Side-chain changes in a minibinder against a Bacillaceae DUF1878 protein

The target is a DUF1878 domain-containing protein from Bacillaceae.

Target sequence: METIEERVERLEFYNELTVKSIDLSAYPFYALIMENKLTEEEMQETEELCTRLAKKYEVMQEEGFVHYTALLIEFAGMLTPKLKPRQAIMALRDQDLFLPLMKKLYELSLTYE

Starting minibinder sequence: SEERRYLAGEYEAMEFAGRALLKQYERAGAEDGDEEMAELAAGLREIVRRVPAIKRELRDGDEDDEEFARAARALLAEMKRLIARLLAKILAQ

Folding the sequences together gives this model.
């Protein structure tokens, strides 16, 4: 019977094979998750943050707002410290996740260079 | 007045924004040797601490107190500058 330690070793080996077998350039956000060792909970928190901000963005657009900097500030302030905000914005955008929001956040981030 | 309502709303939004940025700064930990970032965070923290009292005065205070209104506008502008600079530092990392 396989021990817990043997199971972890086997799963780590399978993961290595899987990562070698796929093109992660198509999945830059998942690559960031793995590179920065985010837990499942931290990934879920990031997705929840983006979902909440995407809803805020839609409401602000419907109400005729023209200044959206508050969204970038909240994203940068609430994002897990394991991720750099601009890298996360680019990775999410390039993986087509929360695309309208991420395009706006990226555009806004350029004004702070 | 309309100006006081406008200012109160701006302080509300900037207080939320400032607290979010300060939380990110504190969770990330201070980077060694970035004294500008620490100064920006300290200045912003001080203004954020004052915001609840300012909001109360904007709501409940003398509508004709032009000196207070002028000071509140100036502090709001400074708060916005600190937020923008701290955000720029965070984004540059």
């Amino acid at each position: 019977m396989e021990t817990i330690e043997e199971r972890v070793e086997r799963l780590e080996f399978y993961n290595e094979l899987t990562v070698k077998s796929i093109d992660l350039s198509a999945y830059p956000f998942y690559a960031l998750i793995m590179e920065n060792k985010l837990t499942e909970e931290e990934m879920q928190e990031t997705e929840e943050l983006c979902t909440r901000l995407a809803k805020k963005y839609e409401v602000m657009q419907e109400e005729g707002f023209v200044h959206y900097t508050a969204l970038l500030i909240e994203f940068a302030g609430m994002l897990t410290p394991k991720l750099k905000p601009r890298q996360a914005i680019m990775a999410l955008r390039d993986q087509d996740l929360f695309l309208p929001l991420m395009k706006k956040l990226y555009e806004l981030s350029l004004t702070y260079e | 007045s309309e100006e006081r309502r406008y200012l109160a709303g701006e302080y509300e939004a900037m207080e939320f924004a400032g607290r979010a940025l300060l939380k990110q700064y504190e969770r990330a930990g201070a980077e060694d040797g970035d004294e500008e970032m620490a100064e920006l965070a300290a200045g912003l923290r001080e203004i954020v601490r004052r915001v609840p009292a300012i909001k109360r005065e904007l709501r409940d205070g003398d509508e004709d107190d032009e000196e207070f209104a002028r000071a509140a506008r100036a502090l709001l502008a400074e708060m916005k500058r600190l937020i923008a600079r701290l955000l720029a530092k965070i984004l540059a990392q």

Every structure and every effect on binding described here comes from computation, not from an experiment.

The first candidate changes Lys23 to Met in the binder's first helix, and it is predicted to perform on par with the start. The starting design has no reliable placement on the target, while in the variant Met23 just grazes target Gly77 and Met78. So light a touch apparently adds little, and the start remains the running best.

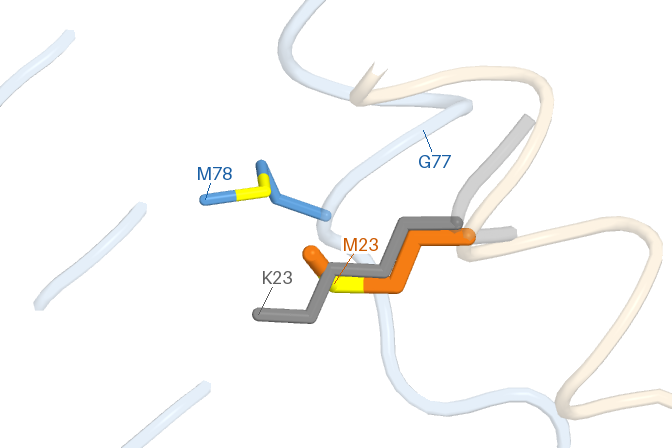
Lys23 to Met near target Gly77 and Met78, with the old side chain gray, the new one orange and target residues blue. These views use one predicted model apiece and draw its polar contacts as dashes; only those that persist from model to model count as bonds in the text.

Gln24 to Tyr, also in helix 1, yields a binder computed to be equivalent to the running best. Neither the amide nor the larger aromatic ring gives a dependable pose, so there are no contacts to compare. Gln24 stays.

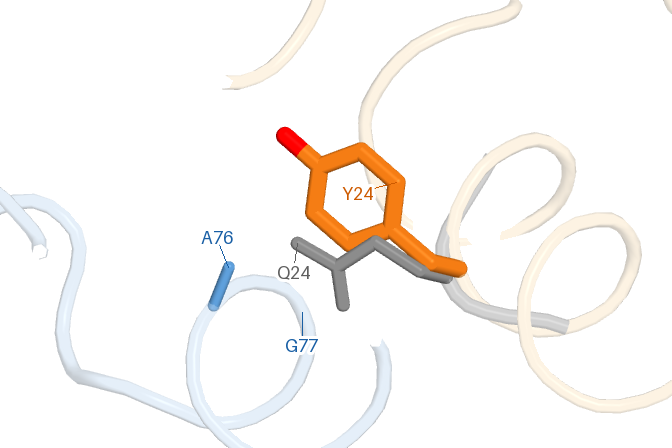
Gln24 to Tyr with target Ala76 and Gly77, the old binder laid onto the new pose.

With Leu91 to Val, near the end of the binder's third helix, predicted affinity goes down. Valine is shorter and less favorable in a helix, and either could matter, but the docking is uncertain with both residues. Leu91 is kept.

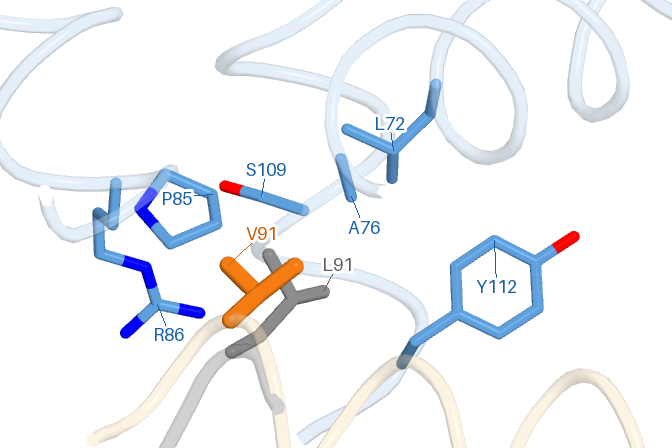
Leu91 to Val among target Leu72, Ala76, Pro85, Arg86, Ser109 and Tyr112.

Arg27 to Glu in helix 1 may, by prediction, render the binder less potent than the running best. The mutation reverses a charge, but without a trustworthy pose for either version, the loss can't be tied to any target residue. Arg27 stays.

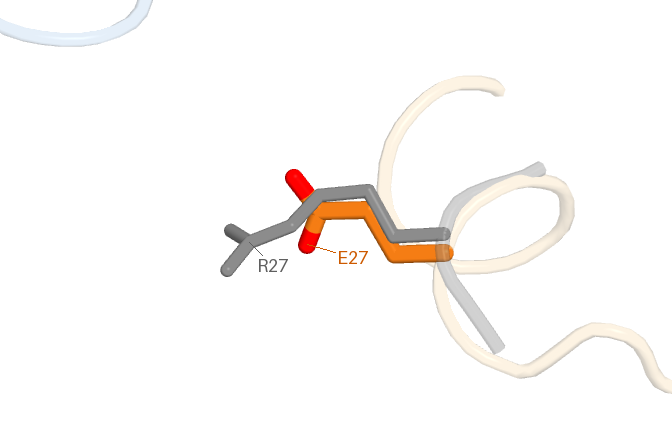
Arg27 to Glu, the old binder laid onto the new pose, with no target residue close enough to draw.

For Ile90 to Glu in helix 3, the computed verdict is destabilizing for binding. An acid replaces a hydrophobic side chain, though neither version settles on the target clearly enough to show why that hurts. The mutation is dropped.

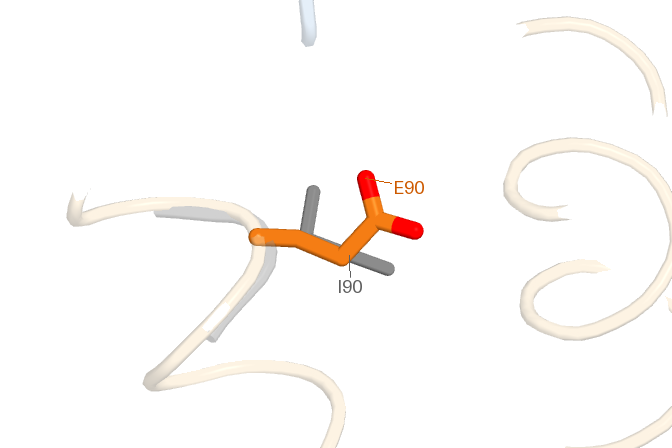
Ile90 to Glu, the old binder overlaid on the new pose, with no target residue within drawing range.

The Ala88 to Gly candidate, again in helix 3, is predicted to perform about as well as the running best. Glycine removes a methyl group and tends to loosen helices, but placement is unresolved before and after, and no clear cost shows. Ala88 stays.

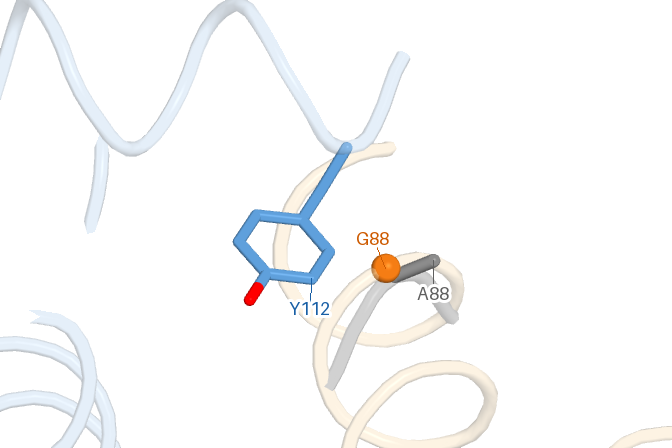
Ala88 to Gly beside target Tyr112.

Applying Ile90 to Leu yields a looser binder in the model. These side chains are isomers, so the difference hints that shape matters here as well as hydrophobicity, although there is no reliable pose to confirm it. The binder keeps Ile90.

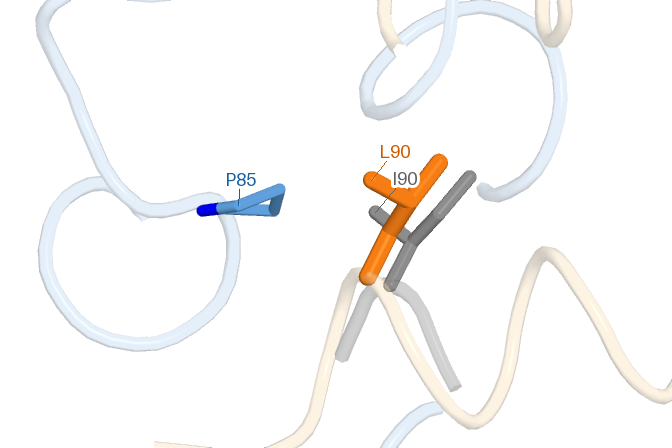
Ile90 to Leu beside target Pro85.

Predicted affinity falls for Leu21 to His in helix 1. A polar ring might disturb hydrophobic packing within the binder or against the target, but the uncertain docking leaves that open. The start is still the running best.

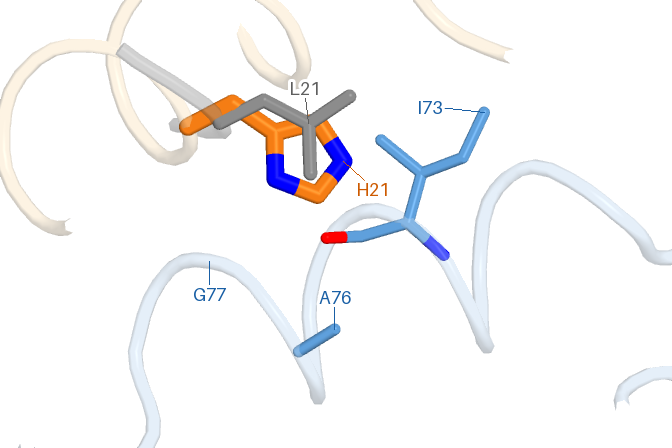
Leu21 to His near target Ile73, Ala76 and Gly77.

Ala17 to Glu, in helix 1, is expected to make the binder more potent than the running best. Where the alanine version has no settled placement, Glu17 rests against target Thr69. The longer side chain plausibly reaches a surface that a methyl group cannot. This candidate becomes the running best.

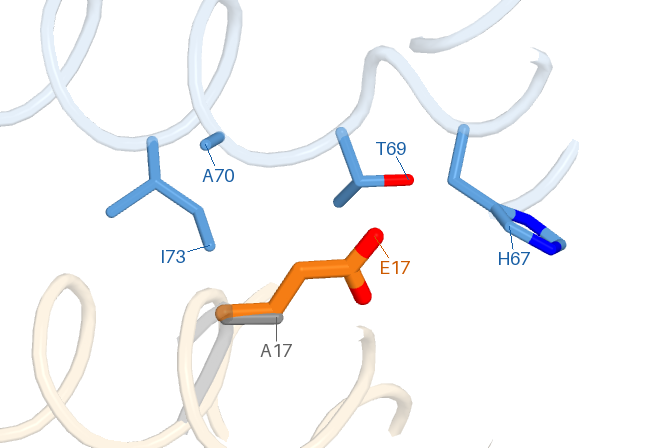
Ala17 to Glu with target His67, Thr69, Ala70 and Ile73, the old binder laid onto the new pose.

Changing that same residue, Glu17 to Gln, is computed to stabilize binding further. The pose shifts, and residue 17 leaves target Thr69 to lie against Ala70 and Ile73 on a target helix. Binder Phe16 moves from target Ala70 to Glu74, and binder Leu87 picks up target Leu72. Binder Arg27 gives up a hydrogen bond to the backbone of target Gly77 and meets target Pro81, while binder Ala13 loses target His67.

Glutamine keeps glutamate's reach without its charge, which probably suits the nonpolar patch at target Ala70 and Ile73, though the benefit may be spread across the rearranged interface. Gln17 is carried forward.

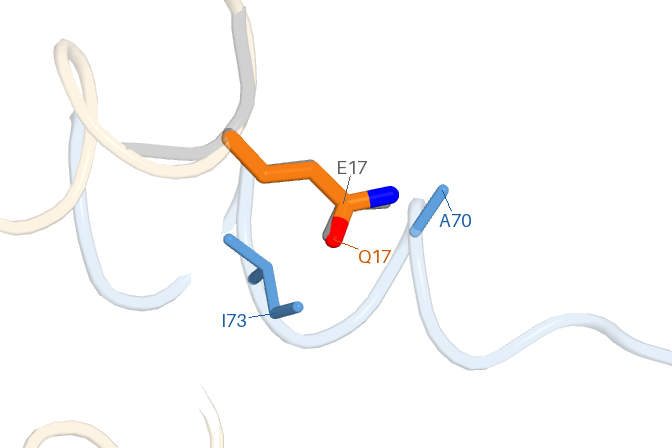
Glu17 to Gln with target Ala70 and Ile73, the old binder overlaid on the new pose.

The Ala20 to Lys candidate, one turn along helix 1, is predicted to perform far worse than the running best. Ala20 only brushes target Ile73 and Gly77. Lys20 reaches target Met78, but binder Phe16 loses its contact with target Glu74. A likely reading is that the helices come close here, and a long, charged side chain disturbs their fit. Ala20 stays.

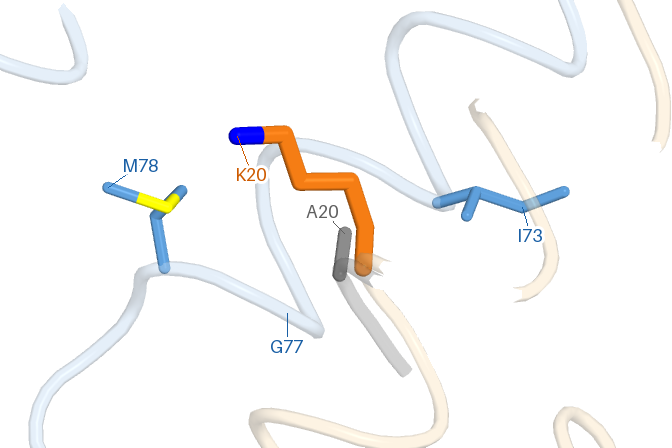
Ala20 to Lys near target Ile73, Gly77 and Met78.

Leu91 to Glu yields a much looser modelled binder. In the running best, Leu91 nestles among target Leu72, Ser109 and Tyr112, and with glutamate the binder no longer docks reliably. Burying a charge in that largely hydrophobic site is probably costly. Taken with the valine result, this suggests a need for both leucine's reach and its nonpolar character, and Leu91 is retained.

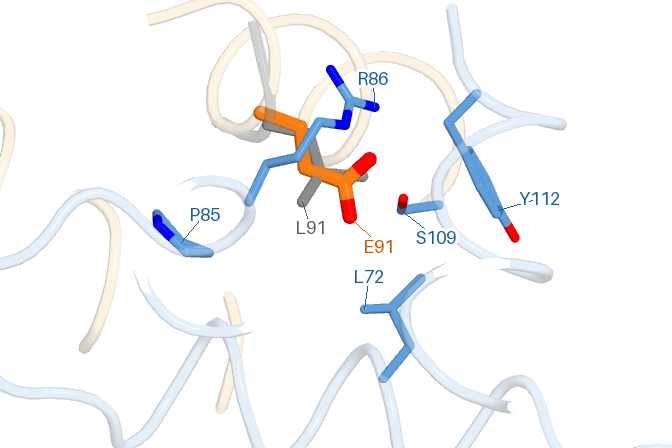
Leu91 to Glu among target Leu72, Pro85, Arg86, Ser109 and Tyr112, the variant laid onto the earlier design's pose.

For Ile90 to His, predicted affinity drops sharply. Binder Ile90 sits against the ring of target Pro85, whereas the histidine version has no dependable pose. Glutamate and leucine also ranked lower here in the starting design, so the site seems to favor isoleucine's particular branched, nonpolar shape. The running best is unchanged.

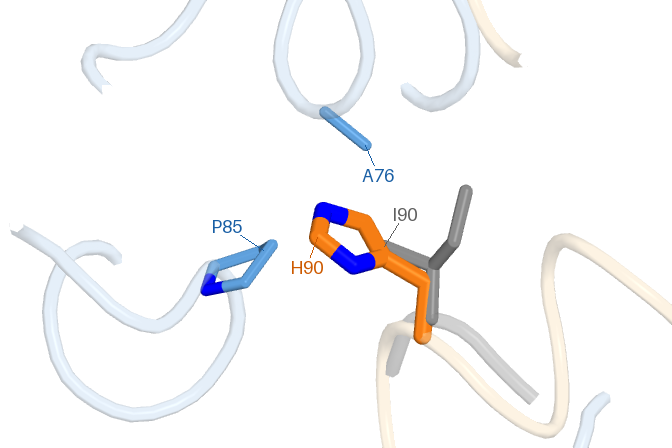
Ile90 to His near target Ala76 and Pro85.

Ala28 to Thr, late in helix 1, is expected to leave the binder about as potent as the running best. Alanine skims target Pro81, and threonine makes fuller contact with it. Threonine's poorer fit to a helix may offset the extra packing, but the contacts alone don't explain the tie. Ala28 stays.

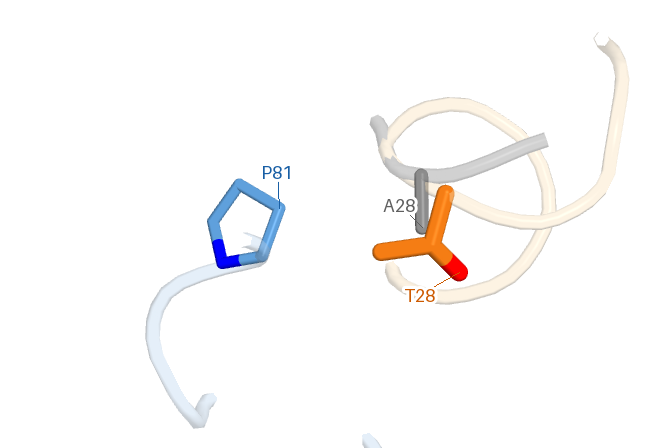
Ala28 to Thr beside target Pro81.

Next door, Gly29 to Tyr is computed to be strongly stabilizing for binding. Glycine makes no consistent target contact, and tyrosine only grazes target Pro85, which seems too little to explain the gain. More changes nearby: binder Arg27 now hydrogen bonds to the backbone of target Gly77 and Leu79, and binder Ala28 settles onto target Pro81. Replacing a flexible glycine may steady this end of the helix, or the ring may help seat it against the target loop. This candidate becomes the running best.

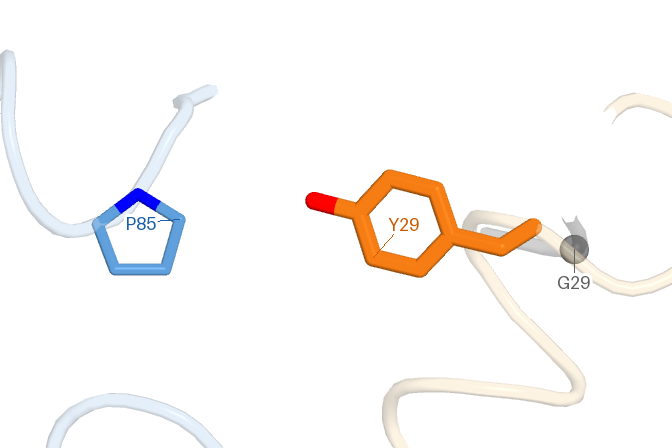
Gly29 to Tyr beside target Pro85.

The Gln17 to Ile candidate is predicted to perform far worse than the running best. The pose shifts, taking residue 17 from target Ala70 and Ile73 to Thr69. Binder Phe16 slips from target Glu74 back to Ala70, and although binder Ala84 gains target Tyr112, binder Arg27 loses its hydrogen bond to target Leu79 and its contact with Pro81. Set beside alanine, glutamate and glutamine, this suggests that the position prefers a long, flexible side chain with a neutral polar tip, despite its nonpolar neighbors. Gln17 is kept.

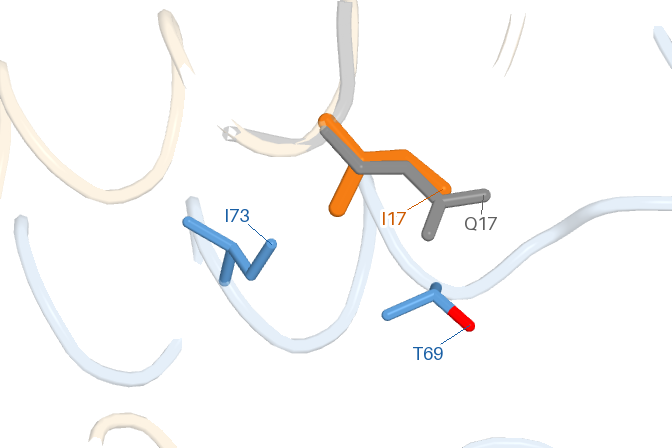
Gln17 to Ile with target Thr69 and Ile73, the old binder laid onto the new pose.

The best design overall carries Ala17 to Gln and Gly29 to Tyr. It ranks far above the start, and its interface is predicted with confidence.

Its sequence: SEERRYLAGEYEAMEFQGRALLKQYERAYAEDGDEEMAELAAGLREIVRRVPAIKRELRDGDEDDEEFARAARALLAEMKRLIARLLAKILAQ

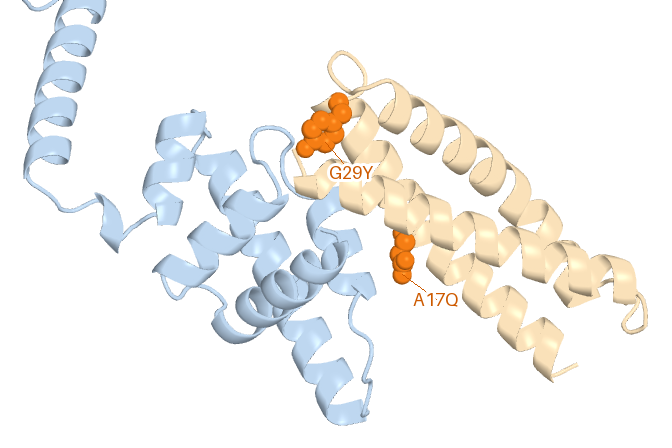
The whole final complex, with the target pale blue, the binder pale orange, and the changed side chains, Gln17 and Tyr29, as orange spheres.

The predictions favor a binder that meets this target with helices 1 and 3. Along helix 1, they favor aromatic Phe16 against target Glu74, the neutral amide of Gln17 on target Ala70 and Ile73, hydrophobic Leu21 on target Ile73, and Gln24 across target Ala76 and Gly77. Binder Arg27 supplies hydrogen bonds to the target backbone at Gly77 and Leu79, and joins binder Ala28 against target Pro81. Alanine and threonine do about equally well at 28, while tyrosine is much preferred to glycine at 29.

On helix 3, the modelled interface relies on nonpolar side chains: Leu87 on target Leu72 and Tyr112, Ala88 on target Tyr112, Ile90 on target Pro85, and Leu91 among target Leu72, Ser109 and Tyr112. Backbone hydrogen bonds link binder Leu91 to target Arg86 and binder Gln93 to target Lys84.

The predictions argue most strongly against isoleucine at binder position 17, lysine in place of the small Ala20, histidine at 90 and glutamate at 91. They also disfavor histidine at 21, glutamate at 27 or 90, and even the conservative Ile90 to Leu and Leu91 to Val, though those comparisons come from designs with uncertain poses.